User: The target is the DNA-binding transcriptional repressor MarR from Alphaproteobacteria.
Target sequence: MPVASSKSVSESGIASLLEHLSRMIHSEGHTAGLYPAQWTALRYFARADQPSRTTAELSRFQGMRIGPVARTVRTLVEKGYLERRPNPRSKRADFLEVTPDGRALLEDDPLNNLASLLEQIPADEKRTFAEVLERIILLMFQTGEGLIVDEQDDSAKRRRPQPERRAS
Starting binder sequence: MSEEEKEKLEKRRKELMNEIREVLKELEKKAKTEEDKREVKVLWARYGLLIFPYFGEASKETIKRLEKLLKDARKKLAQ

Co-folded model of the target and the binder:
Amino acid sequence: MPVASSKSVSESGIASLLEHLSRMIHSEGHTAGLYPAQWTALRYFARADQPSRTTAELSRFQGMRIGPVARTVRTLVEKGYLERRPNPRSKRADFLEVTPDGRALLEDDPLNNLASLLEQIPADEKRTFAEVLERIILLMFQTGEGLIVDEQDDSAKRRRPQPERRAS
Amino acid sequence: MSEEEKEKLEKRRKELMNEIREVLKELEKKAKTEEDKREVKVLWARYGLLIFPYFGEASKETIKRLEKLLKDARKKLAQ
């Protein structure tokens, strides 16, 4: 009764595997108390060349609105993992640099363990996998439906003075 | 690959990265429709995937992909 092998893995099955892997990566715990978005930002600034080390460039990299990304960057600066440096081109965008404390945190980055495990996978399979991941990411950007889109500028509406309602 | 050849490829890579960023920022300024904005986001995504070295093969392939991205971006800007 070889029922289990008659079909390839479904698209929904693949999507579920990606979600499961994502949970495993993030479930390693954030001993420094960082959320996934904060980890992603820290990793980005640690690897980006200097011209790309801005909030705007991170926003473009993540496909996210500038407001939430700026908040993430501010939190990392407040925690002492990033620091601002003047941008000589004066586009009102500081460069962000990873501090010694930020680099120390990255020494224990859970992604280091995953990268180590990937050494056990044949190079051809890793190359194909990387290409598929790239294609998935681009498809998500192309549709826009899978990303937060700032079409109505909802952040601007939320910046309007709201009634300082009373917490009862 | 010789050390000289690696240095030339890295210099070219940085030049392409700078040129691409400038074109994409200009496209952002000109984008008016939601379709245009989405297309610009896709171009930025292609750029981001190329600026982190996770392809194990030669920088020559990365250079070719960056050159194509720059060509596509310039073509869009000229429209």
The structures and the binding outcomes discussed here all come from a structure prediction model, and no experiment has tested them. Could I trouble you to assess whether K25→M with A45→I turns this binder into a better or a worse binder?

Model: In the starting design, K25 on helix 1 only grazes the target's E57 and R60, while A45 on helix 2 rests against F141. The prediction is neither; the mutant stays comparable, so the starting design remains the current lead. M25 now lies against R60, and I45 reaches L138 as well as F141, but the binder's R38 loses its contact with Q142. The added nonpolar contact may simply be offset by that loss.

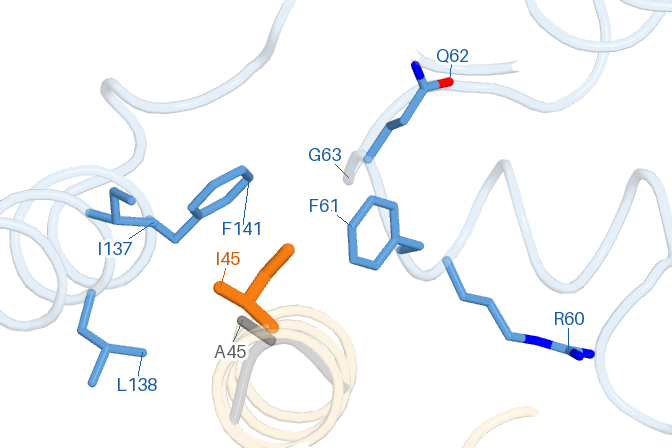
Close-up of A45→I near the target's L138 and F141, with the old side chain in gray, the new one in orange and the target's residues in blue. Dashes in these pictures mark polar contacts in a single prediction; only those that persist from model to model count as bonds in the text.

User: Would the R21→N, P53→W, Y54→H variant be a stronger or a weaker candidate for binding the target?

Model: R21 on helix 1 sits against the target's P51. In the loop after helix 2, P53 brushes R47 and Y54 brushes A130. Neither, it seems: the mutant is predicted to be equivalent, and the current lead stands. N21 hydrogen-bonds to E57 and W53 settles on A130 and E134, but H54 finds no lasting partner. Gains and losses may roughly cancel, with three substitutions too entangled to separate.

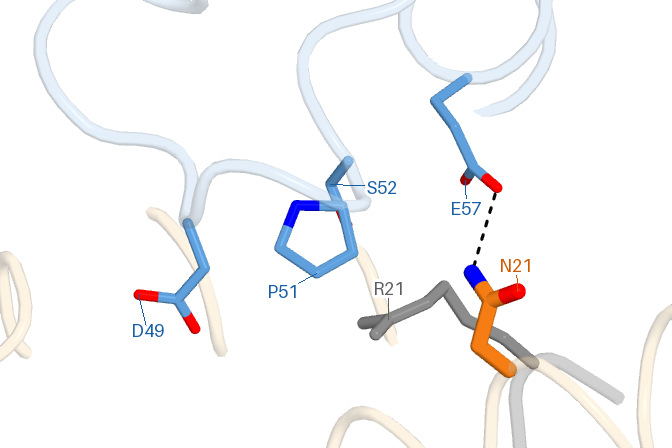
Close-up of R21→N beside the target's P51, S52 and E57.

User: After A45→V and L49→F, how well does this binder bind?

Model: Both residues are on helix 2. A45 touches the target's F141, and L49 lies against E134, I137 and L138. Probably about as well as before, so the current lead is unchanged. V45 adds contact with L138, while F49 keeps the same three neighbors as the leucine. One plausible reading is that L49 already serves this nonpolar patch well, leaving an aromatic ring little to add.

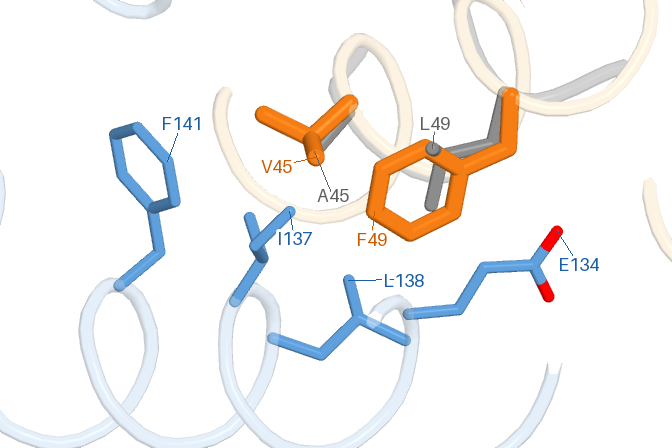
Close-up of L49→F and A45→V near the target's E134, I137, L138 and F141.

User: Would it be possible for you to tell me how binding shifts, if at all, with the R38→E, R65→Y variant of this binder?

Model: R38 on helix 2 touches the target's Q142 and T143 and hydrogen-bonds to the backbone of T143. R65 on helix 3 forms a salt bridge with E134. Binding isn't predicted to shift, and the current lead stays. That is surprising, because E38 merely grazes Q142 and Y65 holds nothing steadily. New contacts elsewhere, such as the binder's R21 with E57, may compensate, but the contacts don't settle it.

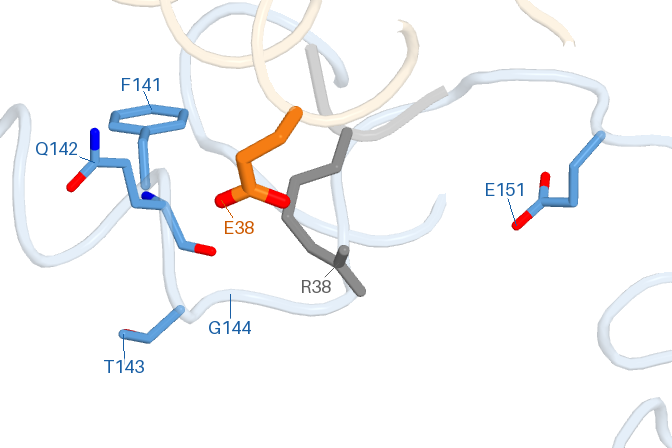
Close-up of R38→E near the target's Q142 and T143.

User: Say we engineered E34→K and Y54→I into the binder. Gain, loss, or no real change in binding?

Model: E34 on helix 2 has no steady contact with the target, and Y54 in the loop only brushes A130. A gain is predicted, and this mutant becomes the current lead. I54 now rests on A130 and E134, whereas K34 still touches nothing. A compact nonpolar side chain plausibly suits A130, but the two substitutions came together, so the credit can't be assigned for certain.

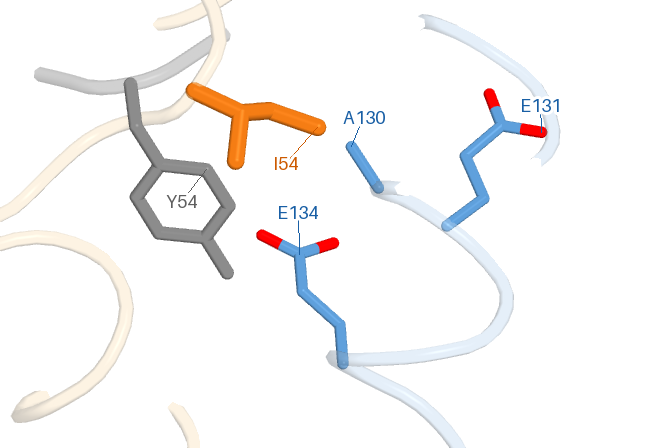
Close-up of Y54→I near the target's A130 and E134.

User: Could I trouble you to assess whether K14→Q with K25→L turns the current lead into a better or a worse binder?

Model: Both lysines are on helix 1 and touch the target lightly, K14 at D49 and K25 at E57. Neither is the prediction; the mutant stays comparable and the current lead holds. Q14 still grazes D49, and L25 grazes E57 and R60. Since the contacts hardly change, an unchanged outcome is unsurprising, and neither lysine's charge looks essential in this context.

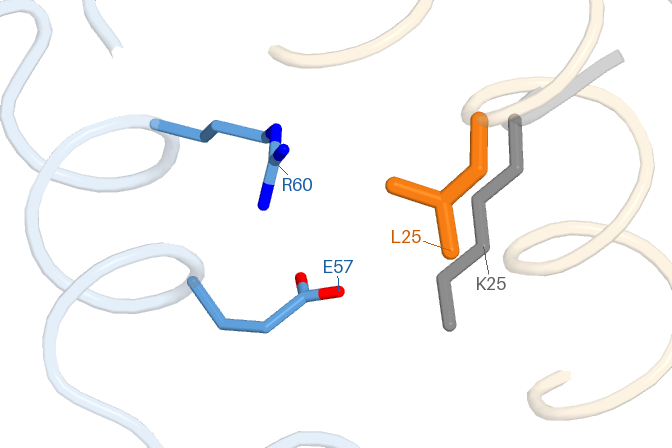
Close-up of K25→L near the target's E57 and R60.

User: Would the V42→Q, G48→F variant be a stronger or a weaker candidate for binding the target?

Model: On helix 2, V42 lies against the target's Q142, and G48 comes close to F61 with barely any contact. Weaker, it seems, and by a wide margin in the predictions, so the current lead is kept. Oddly, the contacts look richer: Q42 keeps Q142 and hydrogen-bonds to the backbone of L138, while F48 presses on R60 and F61. Contacts alone therefore don't explain the drop, though a bulky ring replacing glycine may crowd the interface.

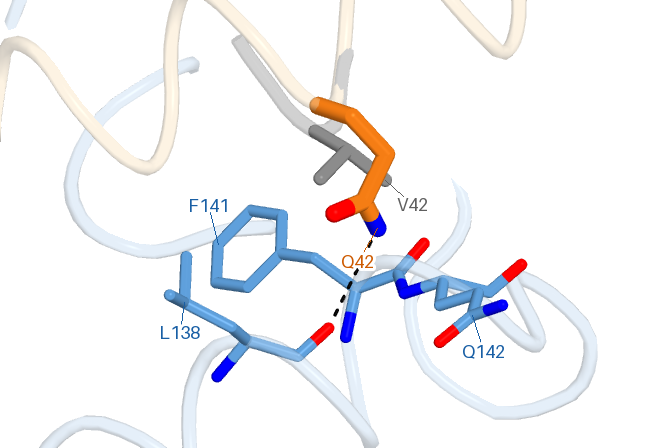
Close-up of V42→Q near the target's L138 and Q142.

User: After E28→D and G48→A, how well does this binder bind?

Model: E28 on helix 1 touches the target's R60 and forms a salt bridge with it; G48 on helix 2 only grazes F61. Probably less well than before, so the current lead stays. D28 keeps the salt bridge but loses the wider contact with R60, and A48 now touches F61. The shorter acid may reach R60 less fully, but the change at G48 could equally be to blame.

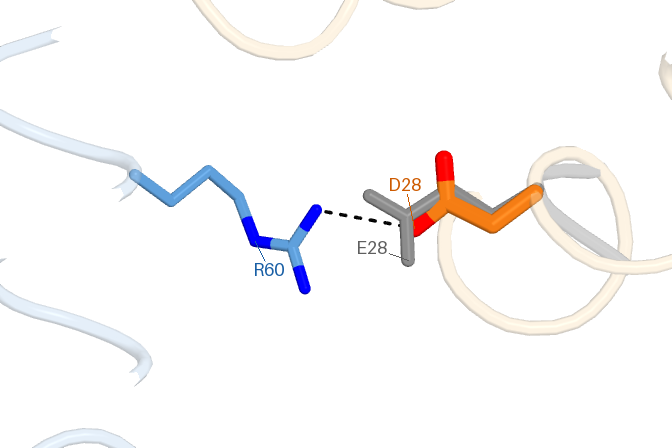
Close-up of E28→D near the target's R60.

User: Would it be possible for you to tell me how binding shifts, if at all, with the R13→Y, Y47→K variant?

Model: R13 on helix 1 pairs with the target's D49 in a salt bridge, and Y47 on helix 2 hydrogen-bonds to S52. No shift is predicted, and the current lead remains. Y13 has no steady partner, but K47 keeps the bond to S52 and adds a salt bridge with E57, while the binder's R21 takes over the pairing with D49. The lost charge pair thus seems to be made up for nearby.

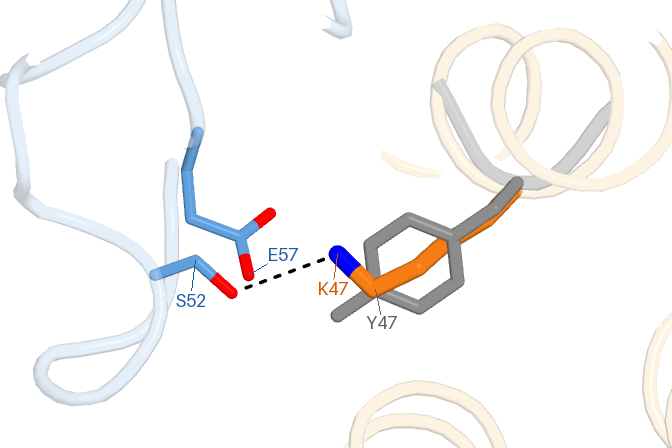
Close-up of Y47→K near the target's S52 and E57.

User: Say we engineered V42→W and F55→G into the binder. Gain, loss, or no real change in binding?

Model: V42 on helix 2 touches the target's Q142, and F55 in the loop lies on R127. A loss is predicted, so the current lead is retained. W42 covers F141 as well as Q142, but G55 has no side chain to hold R127. Contacts from the binder's K41, Y47 and I51 to F141, S52 and Y44 also disappear. Giving up the aromatic ring at position 55 may contribute, though the mutant can't isolate it from the tryptophan.

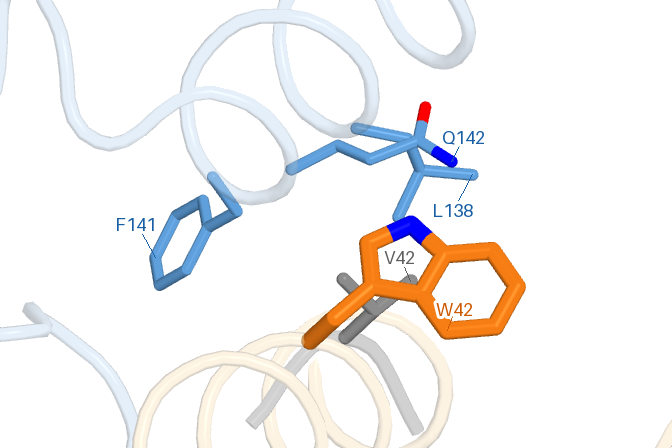
Close-up of V42→W near the target's F141 and Q142.

User: Could I trouble you to assess whether A45→G with F52→D turns this into a better or a worse binder?

Model: A45 on helix 2 rests on the target's F141. F52, in the loop, touches R43, R47 and F61. A better binder, according to the predictions, and the new current lead. G45 now only skims L138 and F141, while D52 gives up R43 and F61 for a salt bridge with R47. The binder's R21 also gains E57, and E28 gains I148. An acid facing an arginine is a favorable pairing, but it isn't yet clear which substitution matters.

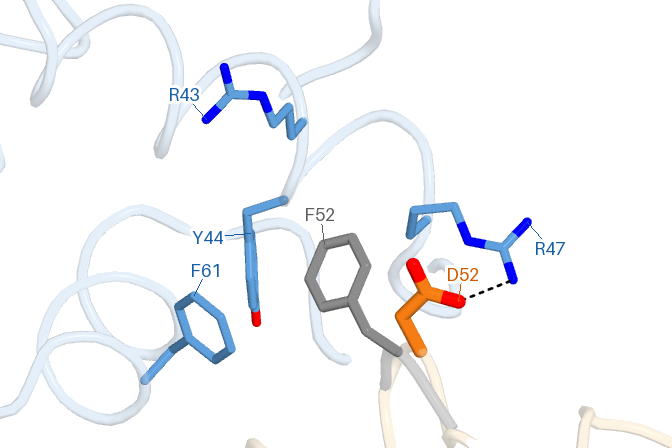
Close-up of F52→D near the target's R43, R47 and F61.

User: Would the D52→F, K64→E variant be a stronger or a weaker candidate for binding the target?

Model: This restores the original residue at position 52. D52 holds the target's R47 by a salt bridge, and K64 on helix 3 touches nothing steadily. Neither, it seems; the prediction is equivalence, and the current lead is unchanged. F52 again covers R43, R47 and F61, and E64 still lacks a partner. Aromatic contact and charge pairing appear roughly interchangeable here, which hints that A45→G mattered more in the previous mutant, without proving it.

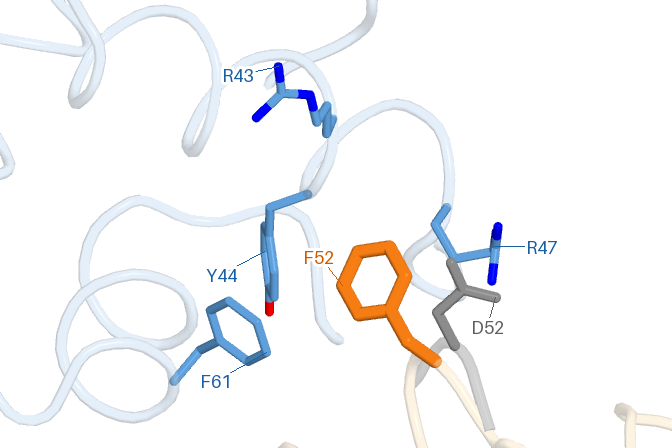
Close-up of D52→F near the target's R43, R47 and F61.

User: After R21→Q and R38→I, how well does this binder bind?

Model: R21 on helix 1 touches the target's P51 and E57, despite sitting near the like-charged R89. R38 on helix 2 lies against Q142. Probably much less well than before, so the current lead stays. Q21 hydrogen-bonds to E57 and I38 still touches Q142, but contacts from the binder's E28 and K37 to I148, and from Y47 to S52, are lost. Nonpolar isoleucine may suit polar Q142 poorly; the two changes remain unseparated.

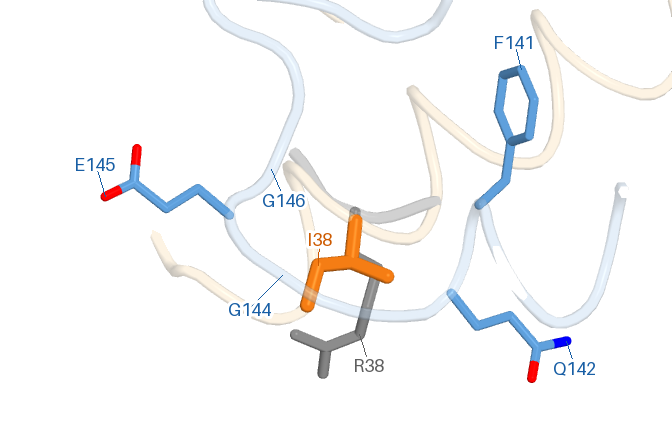
Close-up of R38→I near the target's Q142.

User: Would it be possible for you to tell me how binding shifts, if at all, with the K25→L, K41→R, D52→F variant?

Model: In the current lead, K25 on helix 1 forms salt bridges with the target's E57 and E151 but sits close to like-charged R60. K41 on helix 2 touches F141, G146 and L147 and hydrogen-bonds to the backbone of E145. D52 pairs with R47. Binding is predicted to shift upward, making this the current lead. R41 hydrogen-bonds to the backbone of F141 and G146 and touches G144, E145, G146 and I148. L25 only grazes E57 and R60, while F52 covers R43, Y44, R47 and F61. Arginine's capacity for several hydrogen bonds may help; K25→L and D52→F each brought no gain in earlier mixtures, which points toward K41→R without isolating it.

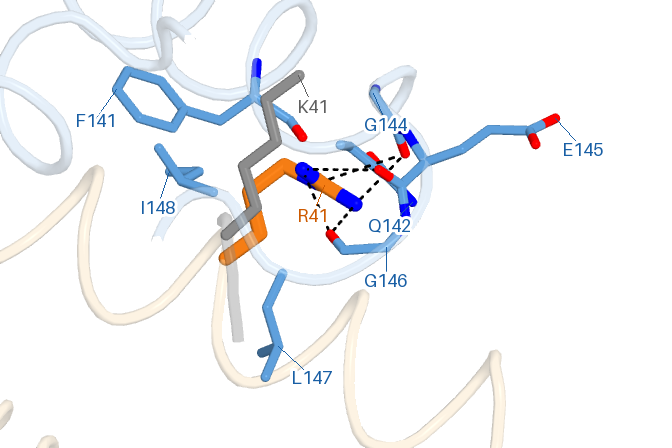
Close-up of K41→R near the target's F141, G144, E145, G146 and I148.

User: Say we engineered R41→Y and G45→F into the binder. Gain, loss, or no real change in binding?

Model: R41 holds the target's 141–148 stretch through the contacts just described, and G45, also on helix 2, skims L138 and F141. A large loss is predicted, and the current lead stands. Y41 touches G63, F141 and I148 but makes none of the arginine's backbone hydrogen bonds. F45 presses on I137, L138 and F141, while the binder's K37 and V40 lose L147. The missing hydrogen bonds may be costly, although the bulk at position 45 could also be responsible.

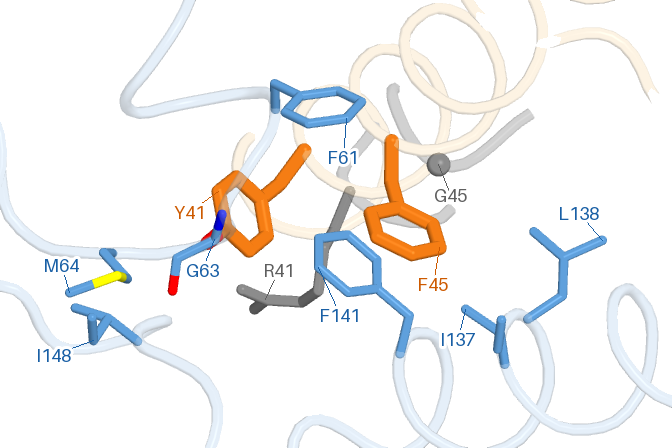
Close-up of R41→Y and G45→F near the target's G63, I137, L138, F141 and I148.

User: Could I trouble you to assess whether L25→F with R41→D turns this into a better or a worse binder?

Model: L25 on helix 1 grazes the target's E57 and R60, and R41 on helix 2 hydrogen-bonds to the backbone of F141 and G146. A worse binder, by the predictions, so the current lead is kept. F25 does sit more fully on E57 and R60, but D41 touches only L147, and the binder's K37 loses G146 and L147. Swapping a positive side chain for a short negative one plausibly forfeits the hold on this stretch.

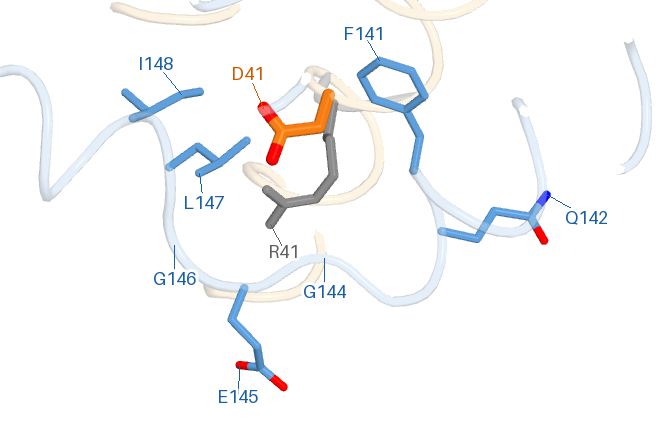
Close-up of R41→D near the target's F141, G144, E145, G146, L147 and I148.

User: Would the R21→Y, I51→A variant be a stronger or a weaker candidate for binding the target?

Model: R21 on helix 1 touches the target's P51 and E57, near R89. I51, at the end of helix 2, lies on Y44, R47 and F61. Weaker, it seems, and predicted to be far weaker; the current lead stays. Y21 keeps P51 and E57 and hydrogen-bonds to E57 and the backbone of P51, whereas A51 scarcely meets R47. Alanine is probably too small to replace isoleucine here, though the pair of changes leaves some doubt.

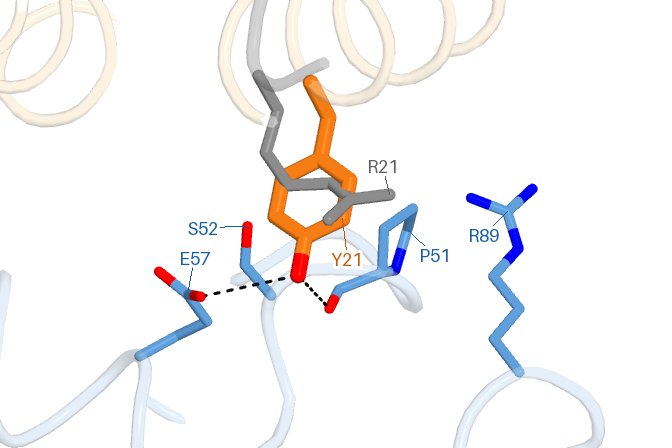
Close-up of R21→Y near the target's P51, E57 and R89.

User: Which design comes out best overall?

Model: The K25→L, K41→R, D52→F mutant does, and it is predicted to be far better than the starting design. Relative to that start it carries K25→L, E34→K, K41→R, A45→G and Y54→I, with F52 back in its original form.
Best design sequence: MSEEEKEKLEKRRKELMNEIREVLLELEKKAKTKEDKREVRVLWGRYGLLIFPIFGEASKETIKRLEKLLKDARKKLAQ

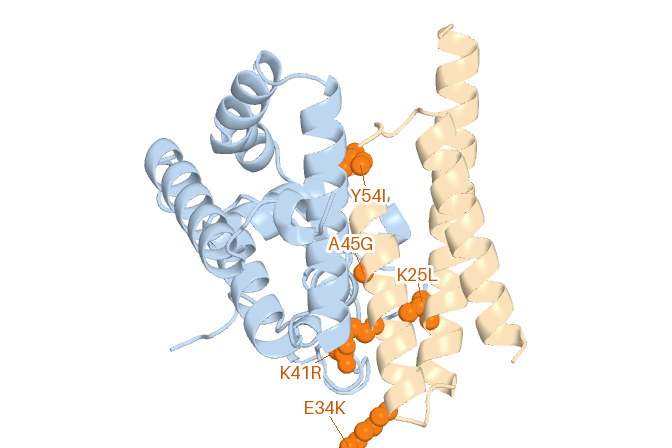
The whole complex, with the target in pale blue, the binder in pale orange and the side chains that differ from the start as orange spheres.

User: So what does this target want from a binder?

Model: The predictions favor a helix 2 that carries most of the interface. At position 41, facing the target's 141–148 stretch, they favor arginine, which can hydrogen-bond to the backbone there; tyrosine and aspartate both appear in weaker mutants. Position 45 seems to want little bulk: glycine is in the best design, valine and isoleucine bring no gain over alanine, and phenylalanine appears in a much weaker mutant. Glycine is also the safer choice at 48, and valine at 42, since every replacement tried there came with a loss, always alongside another change.

Toward the target's Y44, R47 and F61, a nonpolar I51 is favored over alanine, and position 52 accepts either phenylalanine or aspartate. Next to A130 and E134, isoleucine at 54 looks better than tyrosine, while F55 is worth keeping on R127. L49 suits the patch around I137 and L138, where phenylalanine does no better.

On helix 1, glutamate at 28 matches R60 by charge. R21 and R38 are best not replaced together, although each tolerated a change in other combinations. Positions 13, 14, 64 and 65 appear forgiving. What to avoid, then, is bulk at 45 and 48, an acid at 41 and a shortened side chain at 51. Because nearly all these substitutions were tried in combination, each lesson is a lead to test singly, not a settled rule.